The target is shikimate kinase from Corynebacterium glutamicum, an enzyme on the pathway to aromatic amino acids. The site is a mostly helical surface where hydrophobic side chains lie among glutamates.

Target sequence: MLLPIVVLVGLPGAGKSTIGRRLARALNTELVDSDELIERATGKACGAVFSELGEPAFRELEAIHVAEALKSSGVVSLGGGSVLTESTRELLKGQDVVWIDVPVEEGIRRTANERSRPVLQAADPAEHYRNLVKVRTPLYEEVATYRLRTNNRSPQQVVAAVLHHLEID

The binder starts as this nanobody: QVQLQESGGGLVQAGGSLRLSCAASGTTFAGINLGWYRQAPGKQREWVAGILSGGATIYADFVKGRFTISRDNAKNTVFLQMNSLKPEDTAVYYCNRLSSNPNSADLPWGKGTQVTVSS

The two are predicted to dock like this:
């Protein structure tokens, strides 16, 4: 069975798609994004899917598409809430998982400008984001083999750090 | 061997209704997320509606409340109630496992059931 070269996890606003595309280009491989698989299956933006299904059913659908993504041999980017699902955490064991760890205030700023996401439906989006950090940080710590803090780093510097990590292993 | 058999299609006037059924043999639908898909001549197969193993439903935007997907796991069957049909709904309708690529589904495609909506 083929395994991903690297799996990217992290909160909304971490820049996983940008970093993942650059990594895939540098490694001459594909990027597989679990949120994009959901969108292709349903023809709808992930935010709309989440709103229609509600979170428990969305996590059920998400887990199936995460498992599909993890069968790829390229760079895999997982939706920010995917680690909430125990079966997903089990699949990540033995894989090279990079946690793109964006500073909380930067994550808040980046997601404040993205309008269709359910996190932006909260009465206080910043407080909601901080709750996501509190709940999900232990789960990212559980699955990650490498925690990459992105503070004061450009996307290019983040990509370089990931490439350096992969070469050591 | 897994077989999917769609039925219930036919010729209907615009505004009419049809109820589609899809029965499976060689596999069980319980525990599987299911979808209805359709394919008009010369077009790619497109997703219409999905129903998750737990019963939650989701619909393509063009459905606009006109269709209802349901399942009966005891009968190993998934259904699509189609109301307020339009000529644009004319297509062959198929069921399968809900998939990120409707042209490369996990189960063998059935023959489908033709729905023709006249103006």
């Amino acid at each position: 069975m083929l395994l991903p070269i690297v799996v990217l996890v992290g909160l909304p606003g971490a820049g996983k798609s940008t970093i993942g595309r650059r990594l895939a280009r540098a490694l001459n491989t594909e990027l597989v994004d679990s949120d994009e698989l959901i969108e292709r299956a349903t023809g709808k933006a992930c935010g709309a899917v989440f709103s229609e299904l509600g979170e428990p059913a969305f996590r059920e659908l998400e887990a199936i598409h995460v498992a599909e993504a993890l069968k790829s041999s390229g760079v895999v980017s997982l939706g920010g809430g995917s680690v909430l699902t125990e079966s997903t955490r089990e699949l990540l064991k033995g894989q090279d998982v990079v946690w793109i760890d964006v500073p909380v205030e930067e994550g808040i700023r980046r997601t404040a400008n993205e309008r269709s996401r359910p996190v932006l439906q909260a009465a206080d989006p910043a407080e909601h984001y901080r709750n996501l950090v509190k709940v999900r940080t232990p789960l990212y710590e559980e699955v990650a083999t490498y925690r990459l803090r992105t503070n004061n780093r450009s996307p290019q510097q983040v990509v370089a750090a990931v490439l350096h990590h992969l070469e050591i292993d | 061997q897994v077989q999917l058999q769609e039925s219930g299609g036919g010729l209907v006037q615009a505004g009419g209704s049809l109820r589609l059924s899809c029965a499976a043999s060689g596999t069980t639908f319980a525990g599987i997320n299911l979808g209805w898909y359709r394919q008009a001549p010369g077009k790619q197969r497109e997703w219409v509606a999905g129903i998750l193993s737990g019963g939650a439903t989701i619909y393509a935007d063009f459905v606009k409340g006109r269709f209802t997907i349901s399942r009966d796991n005891a009968k190993n069957t998934v259904f699509l109630q189609m109301n307020s049909l339009k000529p644009e709904d004319t297509a062959v309708y198929y069921c399968n496992r809900l998939s990120s690529n409707p042209n490369s589904a996990d189960l063998p495609w059935g023959k489908g059931t033709q729905v023709t909506v006249s103006s």

All structures and binding effects here are computed rather than measured. Residues are numbered sequentially along each chain, not by an antibody scheme. Each step modifies the baseline, the best design so far, and is compared with it.

What happens when binder Gly54 changes to Lys in the CDR2 loop, and Leu98 to Tyr in CDR3? The glycine only grazes target Glu60, and the leucine target Ala41 and Leu61.

The pair is predicted to stabilize the complex and is kept. Lys54 lies against target Glu60 and makes a backbone hydrogen bond to it. Tyr98 covers target Leu61, Ile64 and His65, hydrogen bonding to the histidine. Either larger side chain may help by filling unused space.

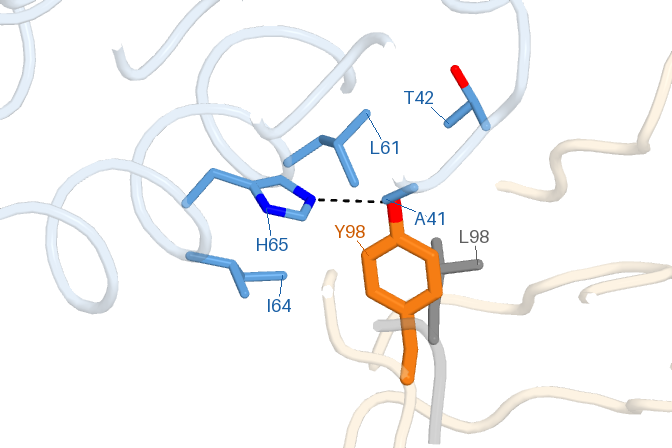
Leu98 to Tyr, old side chain gray and new orange, with target Ala41, Thr42, Leu61, Ile64 and His65 in blue. Only one of the repeated predictions is pictured each time, with dashes for its possible hydrogen bonds; only those that persist from model to model count as bonds in the text.

What about changing binder Leu52 to His in CDR2, with Tyr98 to Asp? Both currently rest on target Leu61 and Ile64.

This is a far poorer predicted binder, with no reliable placement. Polar replacements probably suit this hydrophobic patch badly.

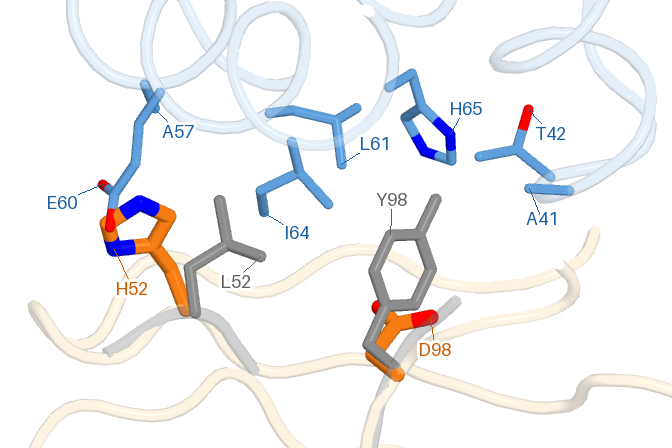
Tyr98 to Asp and Leu52 to His, overlaid on the earlier pose near target Glu60, Leu61, Ile64 and His65.

In CDR1, binder Asn33 leans on target Ile64. What does Asn33 to Pro do?

It is predicted to stabilize the complex greatly and joins the baseline. Proline keeps the contact, while binder Ser53 gains a backbone hydrogen bond to target Glu60 and binder Lys54 lets go of that residue. The compact, nonpolar ring may suit the isoleucine and steady the loop.

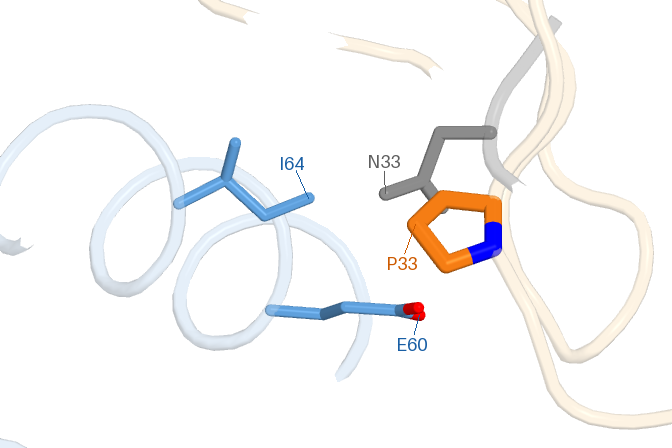
Asn33 to Pro beside target Glu60 and Ile64.

Binder Pro33 now meets target Ile64, and Ser104 in CDR3 hydrogen bonds to target Glu68. How do Pro33 to Trp and Ser104 to Gly fare?

Predicted binding is much poorer, and no dependable pose emerges. Tryptophan may be too bulky, or glycine may loosen its loop.

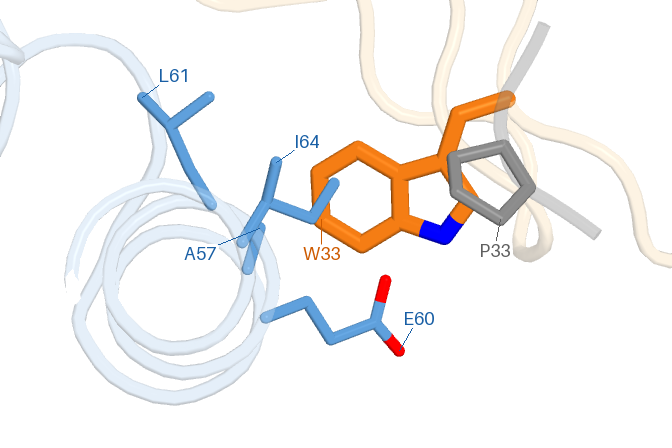
Pro33 to Trp with target Ala57, Glu60, Leu61 and Ile64.

What if the only change is binder Ser104 to Asp, replacing that partner of target Glu68?

The complex is predicted to be strongly destabilized. Asp104 finds no lasting contact, and binder Asn101 loses its hydrogen bond to target Glu68, although binder Ser100 gains one. Repulsion between the negative charges is a likely cause.

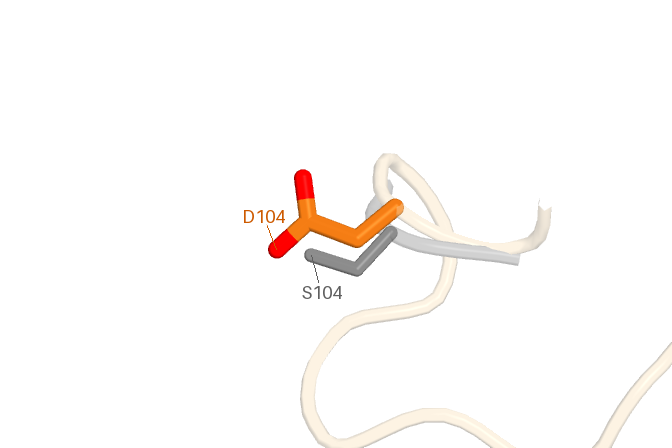
Ser104 to Asp, with the old binder overlaid on the new pose and no target residue close enough to draw.

Binder Tyr59, in CDR2, brushes target Thr42. What follows from Tyr59 to Trp?

Predicted binding is essentially unchanged, so tyrosine stays. Tryptophan merely skims target Ala41, Thr42 and Lys44, apparently burying little of its extra surface.

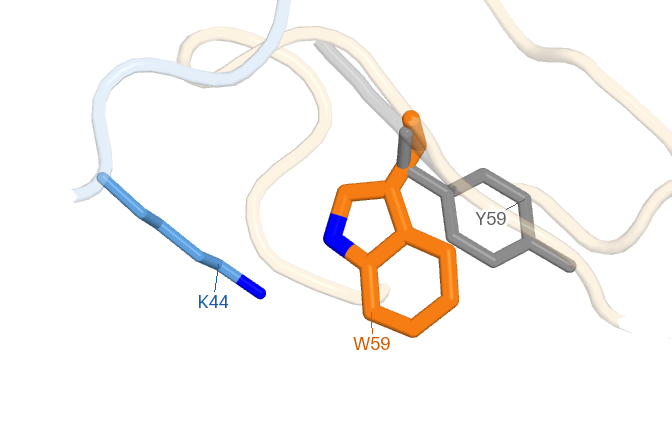
Tyr59 to Trp near target Lys44.

How does the binder respond to Thr57 to Trp in CDR2, with Ser100 to Thr in CDR3? Thr57 hardly reaches target Leu53, while Ser100 sits against target His65 and Glu68.

It becomes a poorer predicted binder. Trp57 adds no real contact, and Thr100 keeps target His65, but both it and binder Asn101 lose target Glu68. The added methyl may disturb CDR3, though the tryptophan could also be responsible.

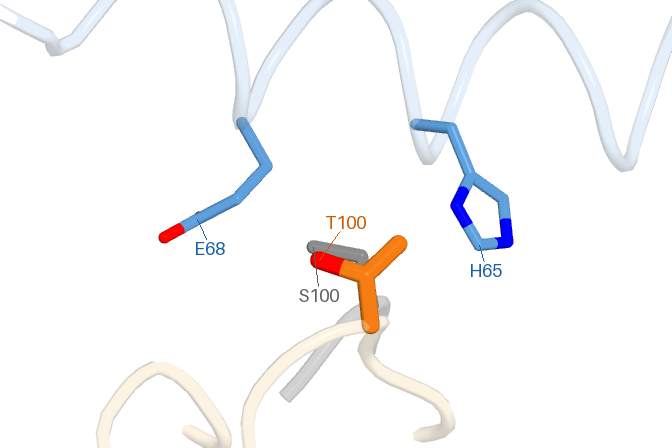
Ser100 to Thr beside target His65 and Glu68.

Binder Tyr98 spans target Leu61, Ile64 and His65, and Asn101 in CDR3 hydrogen bonds to target Glu68. What comes of returning Tyr98 to Leu while changing Asn101 to Asp?

This step is predicted to destabilize the complex severely. The binder shifts, with Leu98 just grazing target Leu61 and Asp101 holding nothing steadily. Lost aromatic packing and charge repulsion could both contribute.

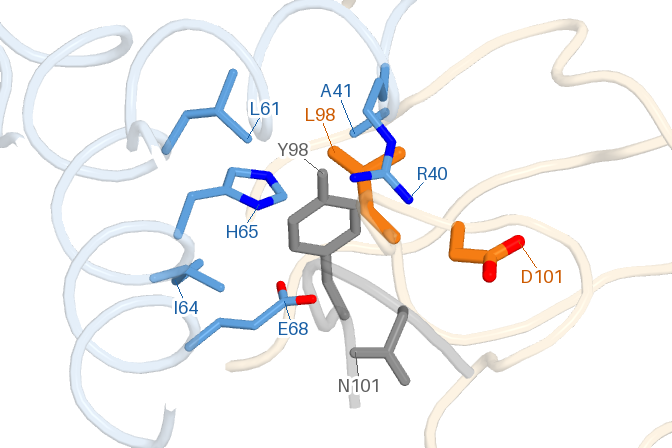
Tyr98 to Leu and Asn101 to Asp with target Leu61, Ile64, His65 and Glu68.

In CDR2, binder Ala56 lightly touches target Leu53 and Ala57. What does Ala56 to Met bring?

The result is a far poorer predicted binder. Methionine does settle against both residues, while binder Asn101 loses its hydrogen bond to target Glu68. These contacts do not explain so large a drop.

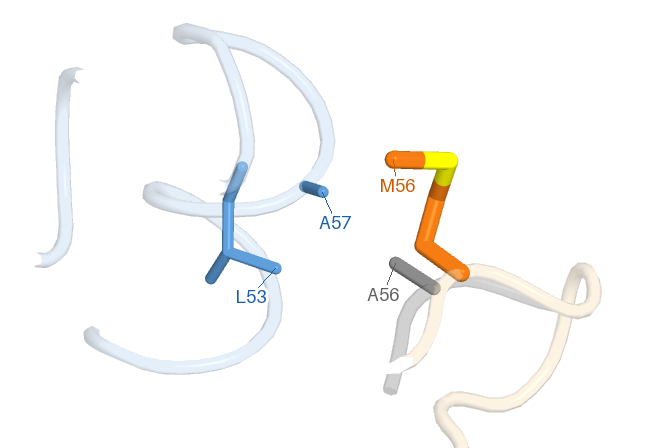
Ala56 to Met with target Leu53 and Ala57.

Back in CDR1, beside target Ile64, what is the effect of changing binder Pro33 to Arg?

A large destabilization is predicted. Arginine still meets the isoleucine, but packing rearranges elsewhere and binder Asn101 again releases target Glu68. This suggests that proline's small size or rigidity matters beyond the contact itself.

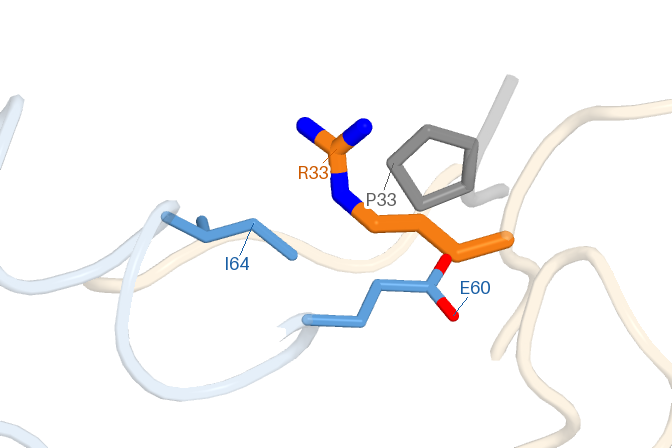
Pro33 to Arg beside target Glu60 and Ile64.

Binder Leu52 currently rests on target Ala57 and Glu60, and binder Ser104 still bonds to target Glu68. What about Leu52 to His with Ser104 to Asn?

The variant is a much poorer predicted binder and cannot be placed with confidence. Histidine may fit the leucine's space badly, but its effect cannot be separated from the asparagine's.

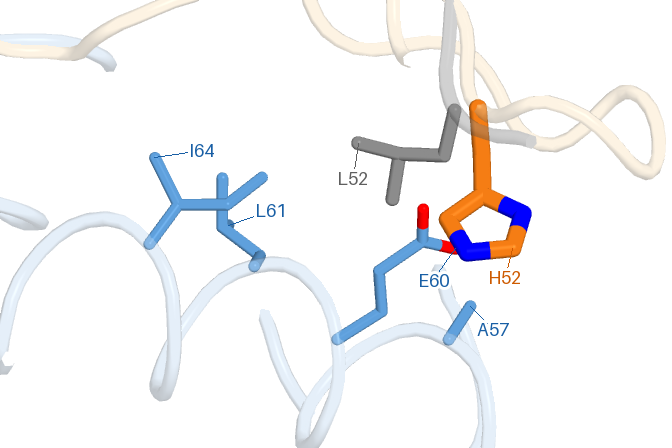
Leu52 to His, overlaid on the earlier pose near target Ala57, Glu60, Leu61 and Ile64.

Neither binder Ile32 in CDR1 nor Ala105 in CDR3 touches the target consistently. What happens with Ile32 to Tyr and Ala105 to Pro?

Together they give a better predicted binder, which becomes the baseline. Neither new residue makes steady contact, but binder Pro33 gains target Glu60, and binder Leu52 gains target Leu53 and Leu61. Some contacts go, including binder Ser104's hydrogen bond. The benefit is presumably indirect, perhaps through loop shape.

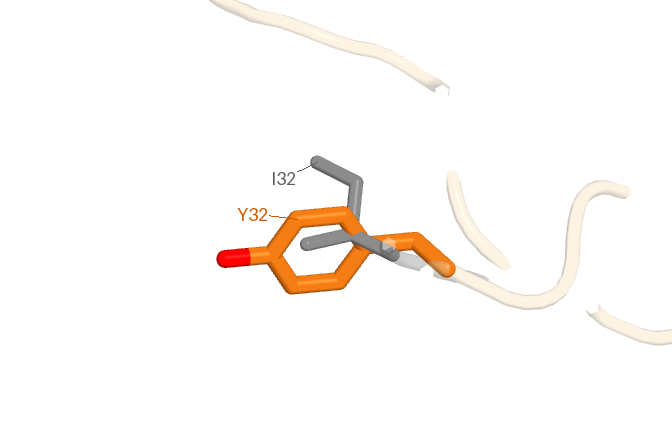
Ile32 to Tyr, with no target residue close enough to draw.

Binder Ile58, in CDR2, nestles among target Lys44, Val49, Glu52 and Leu53. Binder Ser100 now meets target Ile64, His65 and Glu68, hydrogen bonding to the histidine. How do Ile58 to Thr and Ser100 to Arg fare?

They are predicted to destabilize the complex greatly, leaving no trustworthy pose. Threonine may offer too little hydrophobic surface, and arginine may be too large despite the nearby negative charge.

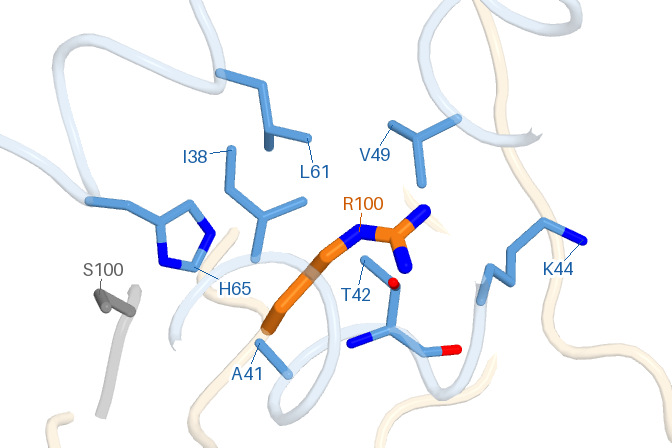
Ser100 to Arg, overlaid on the earlier pose with target residues including Ile38, Ala41, Leu61 and His65.

What if binder Tyr32 changes to Phe and Leu52 to Asn? The tyrosine has no steady partner, whereas the leucine lies across target Leu53, Ala57, Glu60 and Leu61.

Predicted binding is far poorer. The nanobody moves to another surface, with Phe32 against target Ile5, Leu27 and Ile168, and Asn52 against target Leu3 and hydrogen bonded to target Gly94's backbone. Losing the leucine's hydrophobic packing plausibly weakens the original site, though neither change is tested alone.

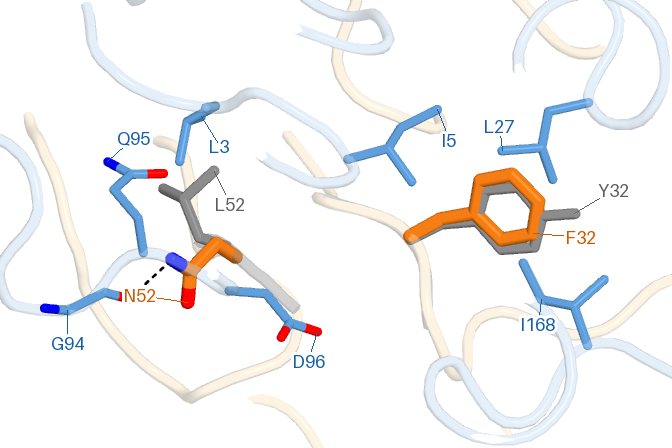
Leu52 to Asn and Tyr32 to Phe, with the old binder overlaid on the new pose near target Leu3, Ile5, Leu27, Gly94 and Ile168.

Binder Gly31, in CDR1, skims target Glu60, while binder Tyr98 holds target Leu61, Ile64 and His65. Where do Gly31 to Ser and Tyr98 to Ile lead?

They yield a much poorer predicted binder. Ser31 has no lasting contact, Ile98 only brushes target Leu61 and Ile64, and the hydrogen bonds to target His65 disappear. Isoleucine probably lacks the reach needed here.

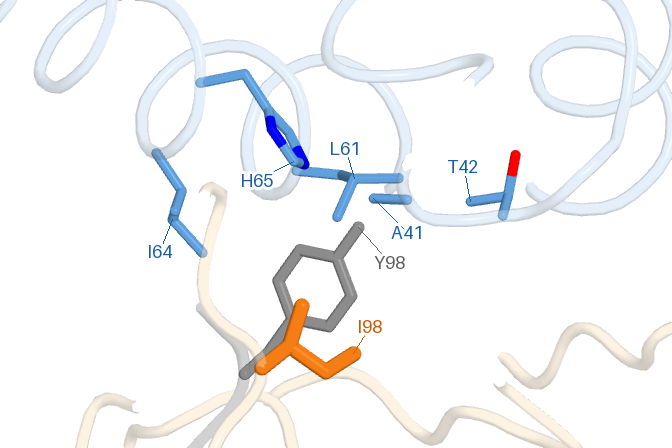
Tyr98 to Ile with target Ala41, Thr42, Leu61, Ile64 and His65.

On that same patch, what about binder Tyr98 to Thr, together with Asn101 to His? The asparagine now only just reaches target Glu68.

Strong destabilization is predicted, with no convincing pose. Threonine has a hydroxyl but probably cannot replace the ring's packing, and the histidine may also contribute.

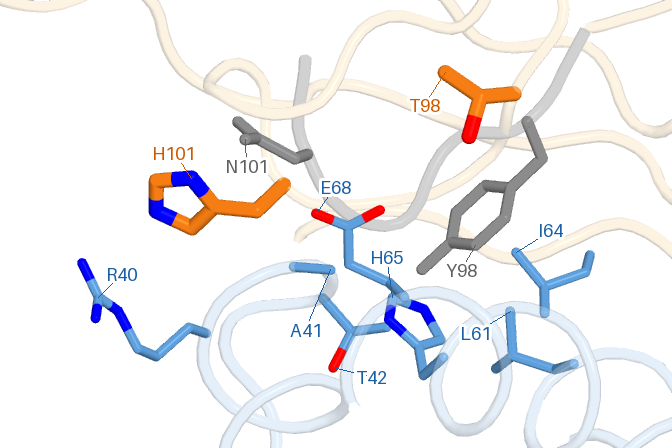
Tyr98 to Thr and Asn101 to His with target Leu61, Ile64, His65 and Glu68.

The best design carries Ile32 to Tyr, Asn33 to Pro, Gly54 to Lys, Leu98 to Tyr and Ala105 to Pro. It is a far better predicted binder than the start, with a confidently modelled interface.

Its sequence: QVQLQESGGGLVQAGGSLRLSCAASGTTFAGYPLGWYRQAPGKQREWVAGILSKGATIYADFVKGRFTISRDNAKNTVFLQMNSLKPEDTAVYYCNRYSSNPNSPDLPWGKGTQVTVSS

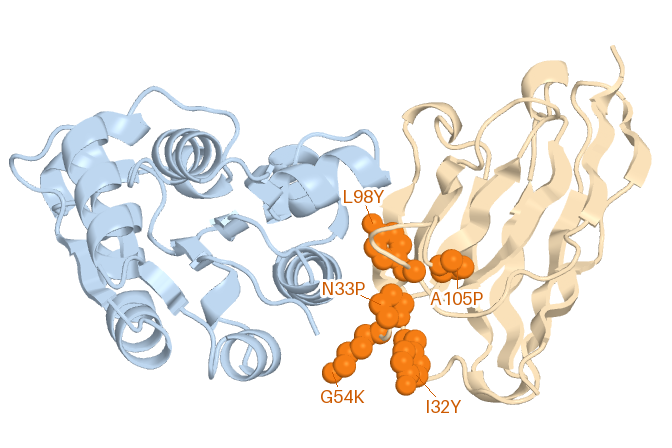
The whole final complex, target pale blue and binder pale orange, with side chains that differ from the start as orange spheres.

The predictions favor a binder that covers the target's hydrophobic patch and makes polar contacts around it. Nonpolar binder Leu52 and Ile58 together cover target Val49, Leu53, Ala57 and Leu61. Compact Pro33, the clearest single gain, and aromatic Tyr98 both meet target Ile64, while Tyr98 and small, polar Ser100 hydrogen bond to target His65. Around the rim, binder Ser53 bonds to target Glu60, binder Tyr59 makes backbone hydrogen bonds to target Lys44 and Glu52, and framework Asp61 forms a salt bridge with that lysine. Framework Trp47 rests on target Thr42.

In the binder, the predictions disfavor large side chains at 33, methionine at 56 and negative charge in CDR3 near target Glu68. Polar residues at 52 or 58, smaller ones at 98 and larger ones at 100 also look unfavorable, although that evidence comes from paired changes.